The target was the Sphingomonadales ribosome-associated heat shock protein implicated in recycling of the 50S subunit.

Target sequence: MRLDRLLVYLRLARTRSRACAFIEEGHIRLNGRHVRRAKEEIGIGDILVLPWGDGVRIIEILSLPDRRGPPGMARSHYRELDRSAQSAIAPNQTDD

Starting antibody Fv, numbered sequentially along each chain: VH: EVQLLESGGGLVQPGGSLRLSCAASGFTSSLFGMNWVRQAPGKGLEWVSSIYKSDGSTYYADSVKGRFTISRDNSKNTLYLQMNSLRAEDTAVYYCAGGDIAGYMDVWGQGTTVTVSS VL: DIQMTQSPSSLSASVGDRVTITCRSSQRVLIWLNWYQQKPGKAPKLLIFVASQLHSGVPSRFRGSGSETDFTLTISGLQPEDSATYYCQQDFSDLETFGGGTKVEIK

This is the structural model for those sequences.
């Protein structure tokens, strides 16, 4: 799924145009590297690091949305991580 | 829990070659980017090169571009820096450093010393 | 390349003082700026990542702030063990760069 569309569907960007600008300016890391292409492909299990407020959000994609839904539905497609919770990428993985 | 150990430093003449190694052990799945950072005697830190796990992309400082090659052997959890056409200004302690998902370097080796002198 | 300019290059302060180190980038690096501490003969140690986030185990007297091009590391209540050289580093660009360093001495 395209990153620019994903951000809109997950309510992480208000419009497609804002999402494109945000991505192209280099605000986002995908799996540890910077992404600058709005059409970057995102899949289940990918981890995004995004600026948010005066810090960052680290999110793992759990499923791909097919539309921009209500906030609760949007949040169901991803989960928040901290650095110690990287184990959340694999179903049988523990932090050890 | 992740440990990095550099090796392969030594004394070499200008124009010579040297290969540095960085062995990673422990929870190495947390290393999304691997870096070489050097420090000349009495000087500051200088980033040299990076390699990223996700796509294997590599990047080089202008001062080493065309002379140094970063690579990784996934089967051995080992990072390499092949240094060719060495110059006196390449004399430094070379650190291996590992980056987390957010891109910072939170794991560092002890460094290995390269001296380029006739 | 994005140039990182640290200020001052060195400073001397007393235990208990508030110390401020600045870092300025030649281009926008957004929030992608880190701070490292290095003691003589040792490898650098991460203090602050993503401009303001305190790395695990780092004392709360350290604080990072700023965004875009202007960044600050503040040490509130300087301690003897804080005698070190401090470096900022941007990792916004694929061509990462460090600042020139700021040496902090106690006295």
């Amino acid at each position: 799924m395209r990153l620019d569309r994903l951000l809109v569907y997950l309510r992480l960007a208000r419009t497609r145009s804002r999402a494109c600008a945000f991505i192209e300016e280099g605000h986002i890391r995908l799996n540890g590297r910077h992404v600058r292409r709005a059409k970057e492909e995102i899949g289940i299990g990918d981890i995004l690091v995004l600026p948010w407020g005066d810090g960052v959000r680290i999110i793992e994609i759990l499923s791909l949305p097919d539309r921009r839904g209500p906030p609760g539905m949007a949040r169901s497609h991803y989960r928040e991580l901290d650095r110690s919770a990287q184990s959340a990428i694999a179903p049988n993985q523990t932090d050890d | 829990e992740v440990q990095l150990l550099e090796s392969g430093g030594g004394l070499v003449q200008p124009g010579g070659s040297l290969r540095l190694s960085c062995a990673a052990s422990g929870f190495t799945s947390s290393l999304f980017g691997m870096n070489w950072v050097r420090q000349a005697p009495g000087k500051g830190l200088e980033w040299v090169s990076s390699i990223y796990k996700s796509d294997g992309s590599t990047y080089y400082a202008d001062s080493v571009k065309g002379r140094f090659t970063i690579s990784r052997d996934n089967s051995k959890n080992t990072l390499y820096l092949q240094m060719n056409s060495l110059r006196a200004e390449d004399t430094a302690v070379y650190y291996c450093a590992g980056g987390d998902i957010a891109g910072y370097m939170d794991v560092w080796g002890q460094g290995t010393t390269v001296t380029v002198s006739s | 390349d994005i140039q990182m300019t640290q200020s001052p290059s060195s400073l001397s302060a007393s235990v208990g003082d508030r110390v401020t180190i600045t870092c300025r980038s030649s281009q926008r690096v957004l929030i992608w700026l880190n701070w490292y501490q290095q003691k003589p003969g040792k490898a650098p140690k991460l203090l602050i990542f993503v401009a303001s986030q305190l790395h695990s185990g780092v004392p709360s007297r350290f604080r990072g702030s700023g965004s875009e091009t202007d960044f600050t590391l503040t040490i509130s209540g300087l301690q003897p063990e804080d005698s070190a050289t401090y470096y900022c580093q941007q990792d916004f660009s694929d061509l990462e760069t460090f600042g020139g360093g700021t040496k902090v001495e106690i006295k």

All structures were predicted, and every verdict on binding came from computing on those models rather than from measurement.

## Step 1: Heavy-chain I101F

Heavy-chain I101F, in CDR-H3, made no real difference to the prediction. Isoleucine had rested against target N31, I47 and V49. Phenylalanine kept I47, reached I58 and L81, and formed a backbone hydrogen bond with G32. It apparently traded one set of largely hydrophobic contacts for another, and the starting design remained the template.

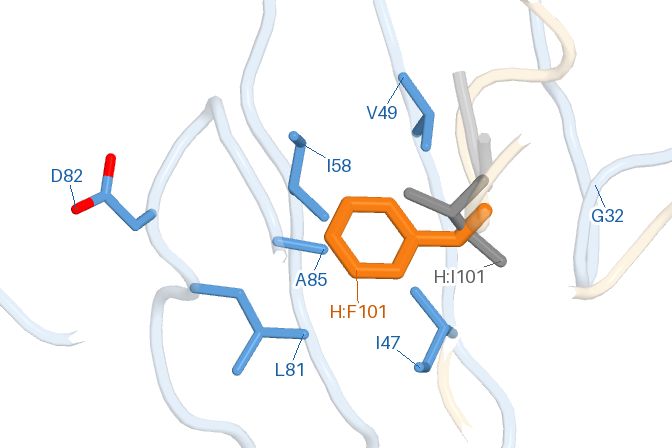
Heavy-chain I101F near target G32, I47, V49, I58 and L81, with the old side chain gray, the new one orange and target residues blue. Dashes in these pictures mark polar contacts in a single prediction; only those that persist from model to model count as bonds in the text.

## Step 2: Heavy-chain G99S, light-chain F92H

Heavy-chain G99S with light-chain F92H came out ahead in the prediction and became the template. In CDR-L3, histidine gave up phenylalanine's contact with target E25, kept the backbone hydrogen bonds to H34 and R36, and added another to R36. A polar ring may suit this polar loop, but serine, though it made no stable target contact, could also have contributed.

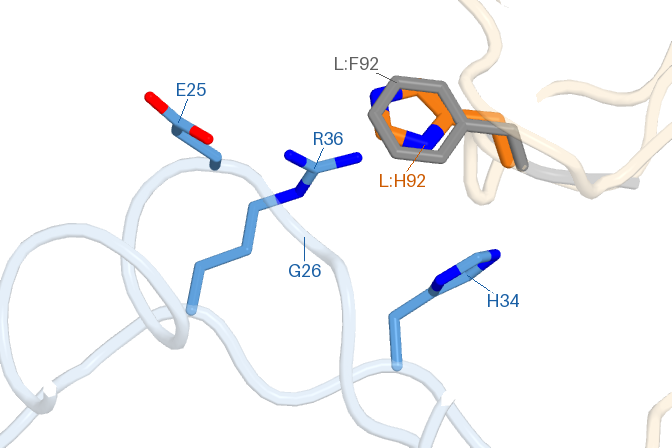
Light-chain F92H beside target E25, G26, H34 and R36.

## Step 3: Light-chain E96L

Light-chain E96L was expected to help and was carried forward. Neither side chain at this CDR-L3 position held onto the target, so the effect was presumably indirect. Heavy-chain S57 and Y59 gained hydrogen bonds to target R33, while contacts with N31, G32 and V56 were lost, suggesting that the loops had resettled.

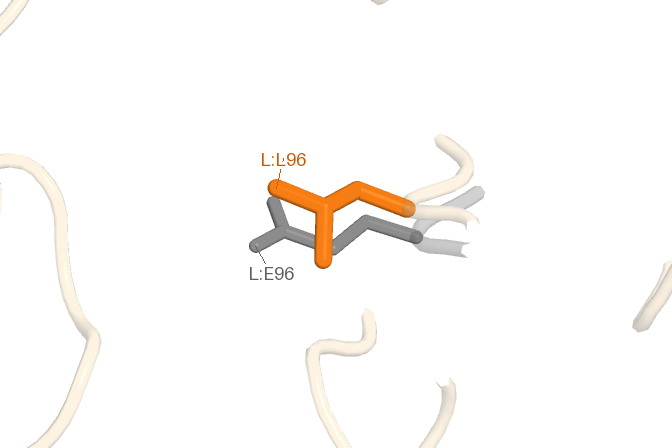
Light-chain E96L, with no target residue near enough to draw.

## Step 4: Light-chain W32E and D94R

Together, light-chain W32E and D94R fell far behind the template in the prediction, and the complex could no longer be modelled reliably. The CDR-L1 tryptophan had lain against target H27, R29 and H34 and hydrogen-bonded to the G26 backbone. Aspartate had formed a salt bridge with target R33. Losing the broad ring or placing like charges together could each have been responsible.

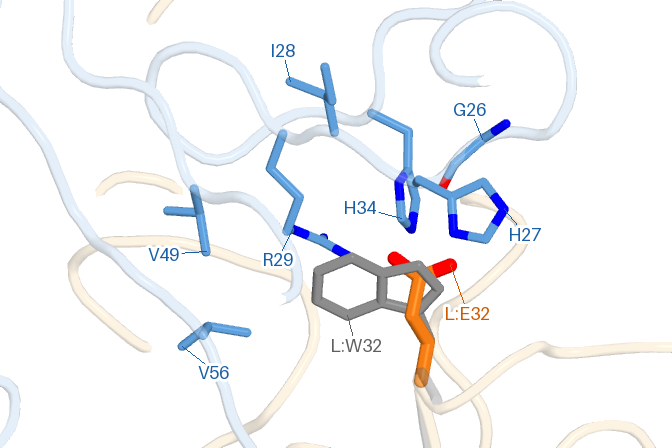
Light-chain W32E laid onto the earlier pose, near target G26, H27, R29 and H34.

## Step 5: Heavy-chain A102T

The prediction was essentially unchanged by heavy-chain A102T. Threonine preserved this CDR-H3 residue's backbone hydrogen bond to target R29 and added contacts with V49 and I58, but the salt bridge from light-chain D94 to target R33 disappeared. There seemed to be room for a small branched side chain, without net benefit, and alanine stayed.

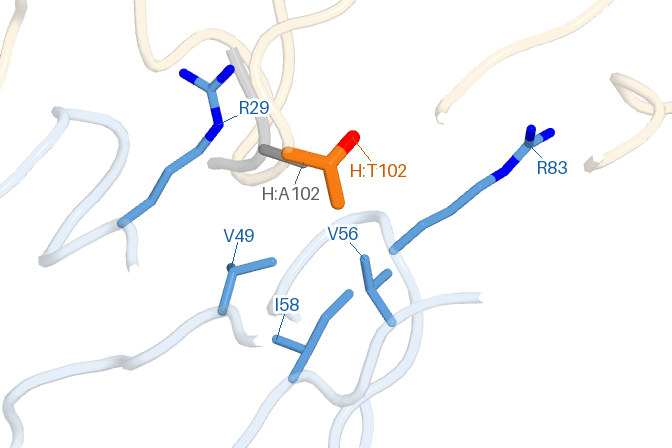
Heavy-chain A102T near target R29, V49 and I58.

## Step 6: Heavy-chain Y59F and A102G

Pairing heavy-chain Y59F with A102G was expected to hurt badly and was not kept. Phenylalanine still touched target R33 but lacked the hydroxyl to hydrogen-bond with it. Glycine lost the backbone bond to target R29, perhaps by loosening CDR-H3, and light-chain S52 and Q53 let go of the target D54 backbone. Either substitution could have driven the loss.

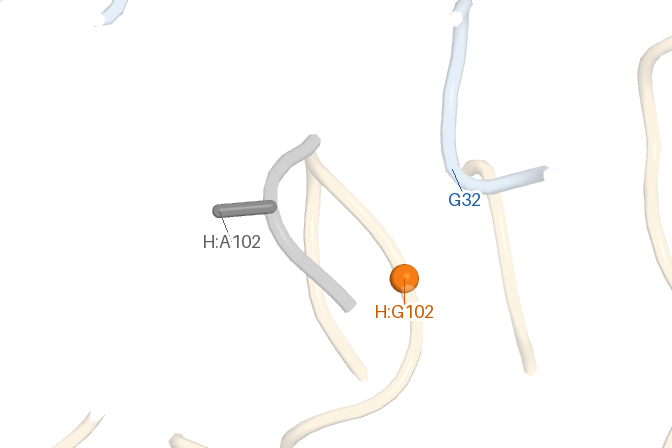
Heavy-chain A102G near target G32, with the old binder laid onto the new pose.

## Step 7: Heavy-chain Y52D and A102Q

Heavy-chain Y52D plus A102Q also came out far behind in the prediction. Aspartate, in CDR-H2, stayed against target R33 but formed no salt bridge to repay the loss of the ring. Glutamine retained the backbone bond to target R29 and reached I58, which heavy-chain I101 no longer touched. Crowding by glutamine or reduced cover for the arginine might explain the result.

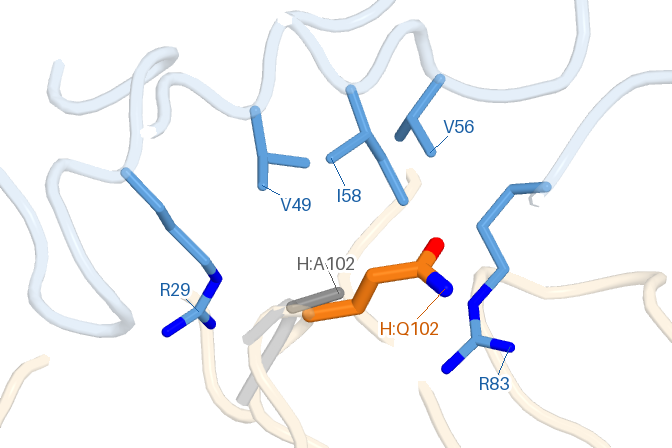
Heavy-chain A102Q near target R29, V49 and I58.

## Step 8: Light-chain W32F

On its own, light-chain W32F was expected to hurt. Phenylalanine kept target H27 and H34 but lost R29 and the hydrogen bond to the G26 backbone, and new polar contacts elsewhere with R83 did not compensate. An aromatic ring alone was evidently insufficient: tryptophan's larger face and indole NH probably mattered, and it was retained.

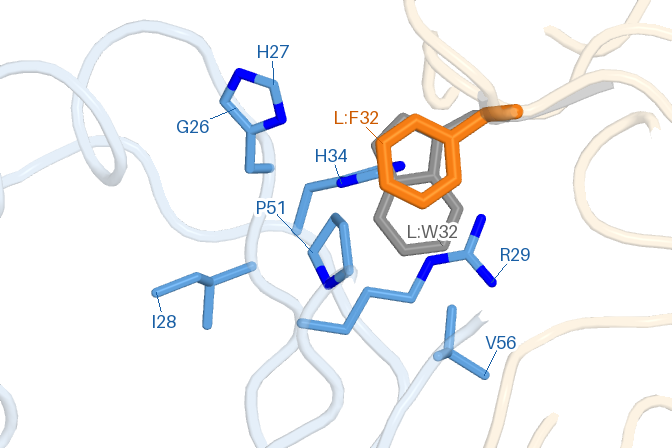
Light-chain W32F among target G26, H27, R29 and H34.

## Step 9: Light-chain L30K and I31A

With light-chain L30K and I31A, the design dropped far behind in the prediction and yielded no trustworthy binding orientation. In CDR-L1, leucine had leaned on target H27 and isoleucine on P51. Introducing a charge at one site and shortening the other plausibly removed hydrophobic support beside light-chain W32, although their effects could not be separated.

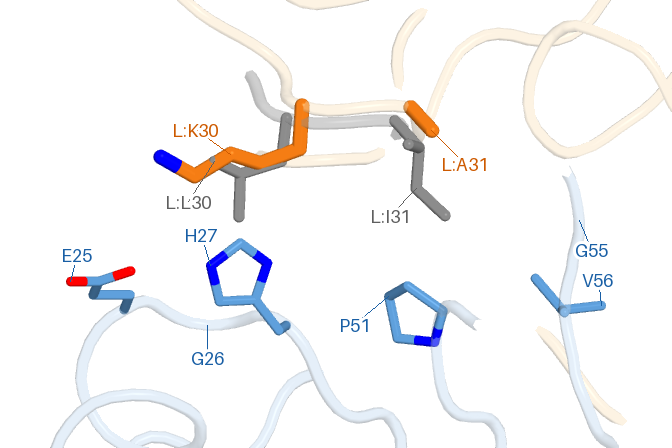
Light-chain L30K and I31A near target H27 and P51.

## Step 10: Light-chain F49P and D91E

Light-chain F49P and D91E together came out behind in the prediction. Glutamate kept the salt bridge to target R29 and the backbone bond to H34, but lost the backbone bond to R29, so its extra length may have fitted poorly. The framework proline only grazed target R83, yet could have distorted the approach to CDR-L2, where light-chain Q53 lost its bond to target D54.

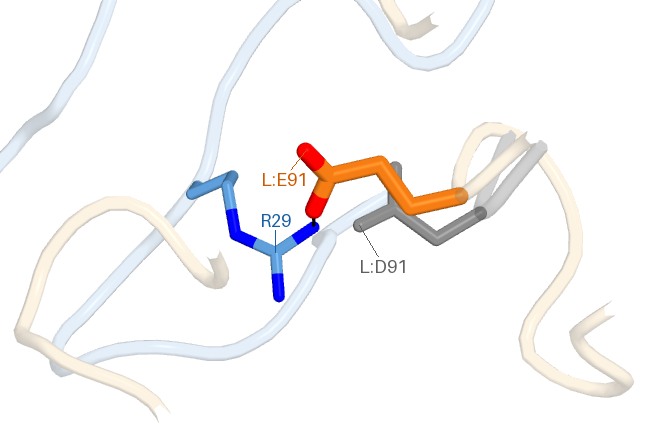
Light-chain D91E beside target R29.

## Step 11: Heavy-chain S57N

Heavy-chain S57N left the prediction about level, and the template stood. Serine, in CDR-H2, had hydrogen-bonded to target R33, whereas asparagine hardly reached it. That bond appeared dispensable, perhaps because neighboring binder residues already held the arginine.

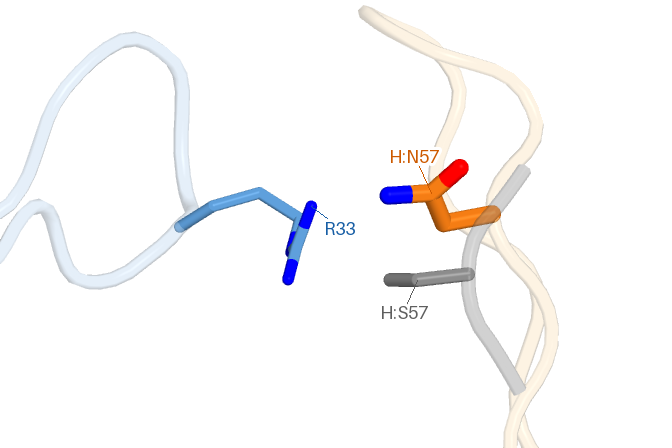
Heavy-chain S57N beside target R33.

## Step 12: Heavy-chain D55W

The substitution heavy-chain D55W was expected to hurt, so aspartate stayed. Its salt bridge from CDR-H2 to target R33 vanished, and tryptophan found no lasting contact. Light-chain D94 lost its bridge to the same arginine, and heavy-chain I101 slipped from target N31 and V49. Charge pairing seemed more useful here than bulk.

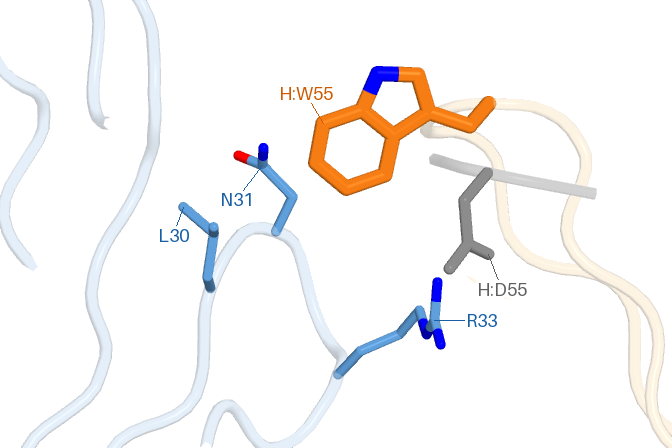
Heavy-chain D55W near target L30, N31 and R33.

## Step 13: Heavy-chain F32H, light-chain Q53H

Combining heavy-chain F32H and light-chain Q53H put the design far behind in the prediction. The CDR-H1 phenylalanine had only skimmed the target, as did its replacement. In CDR-L2, histidine lost glutamine's hydrogen bond to the target D54 backbone and its close fit against G55. That was the clearer loss, but neither substitution was tested alone.

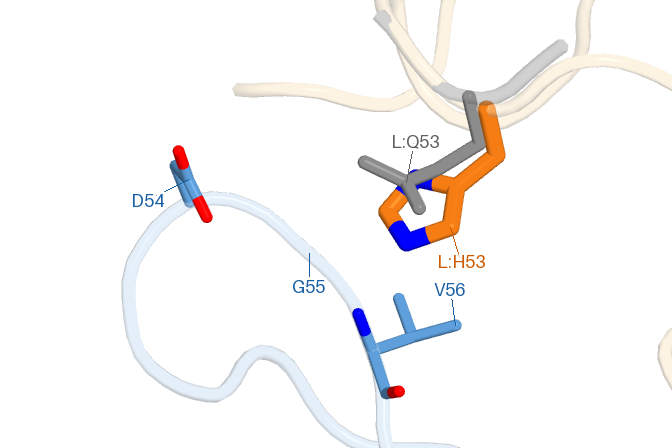
Light-chain Q53H near target D54, G55 and V56.

## Step 14: Heavy-chain L31I and Y104A

Heavy-chain L31I with Y104A came out ahead in the prediction, making a new template. Neither residue at position 31 engaged the target, and the CDR-H3 tyrosine had merely brushed target R83. Light-chain H55 now hydrogen-bonded to that arginine. Removing the ring may have made room, but the same bond had appeared in steps 5 and 8 without a gain, so the contacts did not fully explain this one.

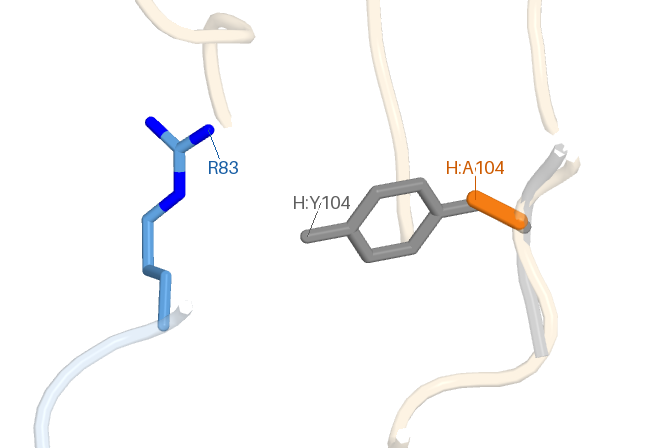
Heavy-chain Y104A near target R83.

## Step 15: Light-chain L54R

Light-chain L54R was expected neither to help nor to hurt, and was not adopted. Both side chains at this CDR-L2 position lacked a consistent target contact, which probably explained why the added charge was tolerated.

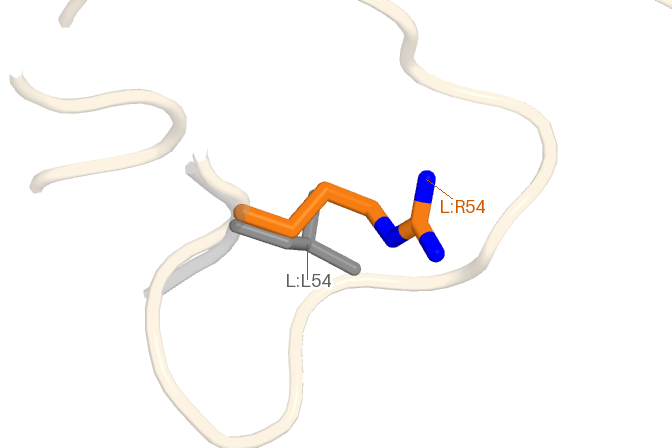
Light-chain L54R, with no target residue within drawing range.

## Step 16: Heavy-chain S29L and Y52F

The prediction placed heavy-chain S29L with Y52F behind the template. Phenylalanine still lay against target R33, while leucine, in CDR-H1, lost serine's faint contact with Q86. Other heavy-chain residues picked up target S87, A88 and I89. These contacts offered no clear reason for the decline.

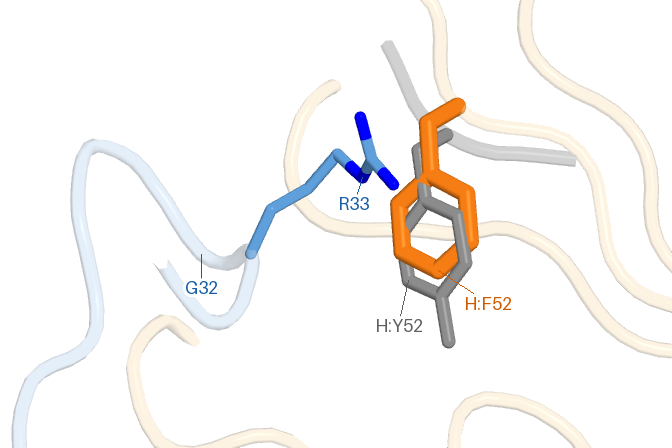
Heavy-chain Y52F near target G32 and R33, with the old binder laid onto the new pose.

## Step 17: Heavy-chain S29D and I101V

Heavy-chain S29D and I101V came out about even with the template in the prediction and were not kept. Aspartate made a backbone hydrogen bond to target Q86. The shorter valine lost target N31 but still covered I47, V49, I58 and A85, apparently enough to preserve the hydrophobic contact.

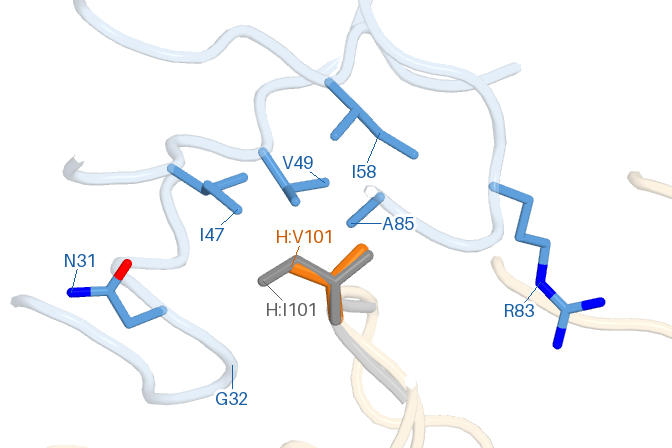
Heavy-chain I101V near target N31, I47, V49, I58 and A85.

## What the predictions favored

The best design came from step 14 and carried heavy-chain L31I, G99S and Y104A with light-chain F92H and E96L. It was far ahead of the start in the prediction, with a confidently modelled interface.

Final sequence: VH: EVQLLESGGGLVQPGGSLRLSCAASGFTSSIFGMNWVRQAPGKGLEWVSSIYKSDGSTYYADSVKGRFTISRDNSKNTLYLQMNSLRAEDTAVYYCAGSDIAGAMDVWGQGTTVTVSS VL: DIQMTQSPSSLSASVGDRVTITCRSSQRVLIWLNWYQQKPGKAPKLLIFVASQLHSGVPSRFRGSGSETDFTLTISGLQPEDSATYYCQQDHSDLLTFGGGTKVEIK

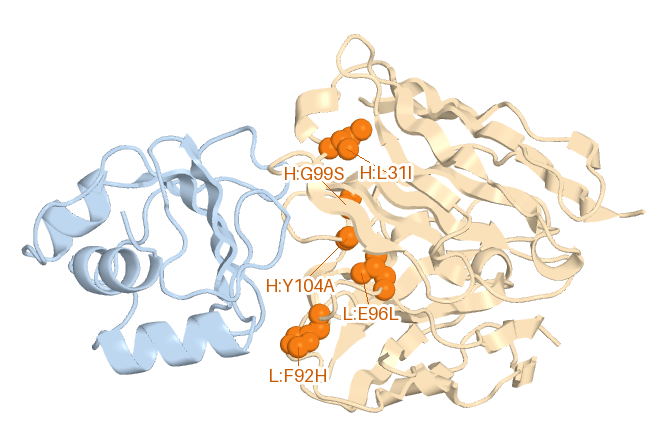
The final complex, with the target pale blue, the binder pale orange and side chains differing from the start as orange spheres.

The predictions favored tryptophan at light-chain 32, spanning target G26, H27, R29 and H34, with hydrophobic neighbors at 30 and 31. The target's arginines were met by aspartates, light-chain D91 for R29 and heavy-chain D55 for R33, with heavy-chain Y52 alongside the latter. Light-chain H92 bonded through its backbone to target H34 and R36, and polar light-chain S52 and Q53 held the target D54 backbone.

The target's strand patch of I47, V49 and I58 suited a hydrophobic residue at heavy-chain 101, with some latitude in size. Alanine or threonine at heavy-chain 102 preserved the backbone bond to target R29. Further gains came largely from positions with little direct contact, including leucine at light-chain 96.

The clearest things to avoid, by these predictions, were shrinking light-chain W32 and replacing heavy-chain D55 with a bulky neutral ring. The paired substitutions also cautioned, less conclusively, against putting positive charge near target R33, stripping hydrophobic side chains from CDR-L1, and disturbing the hydrogen bonds to target R29 and D54.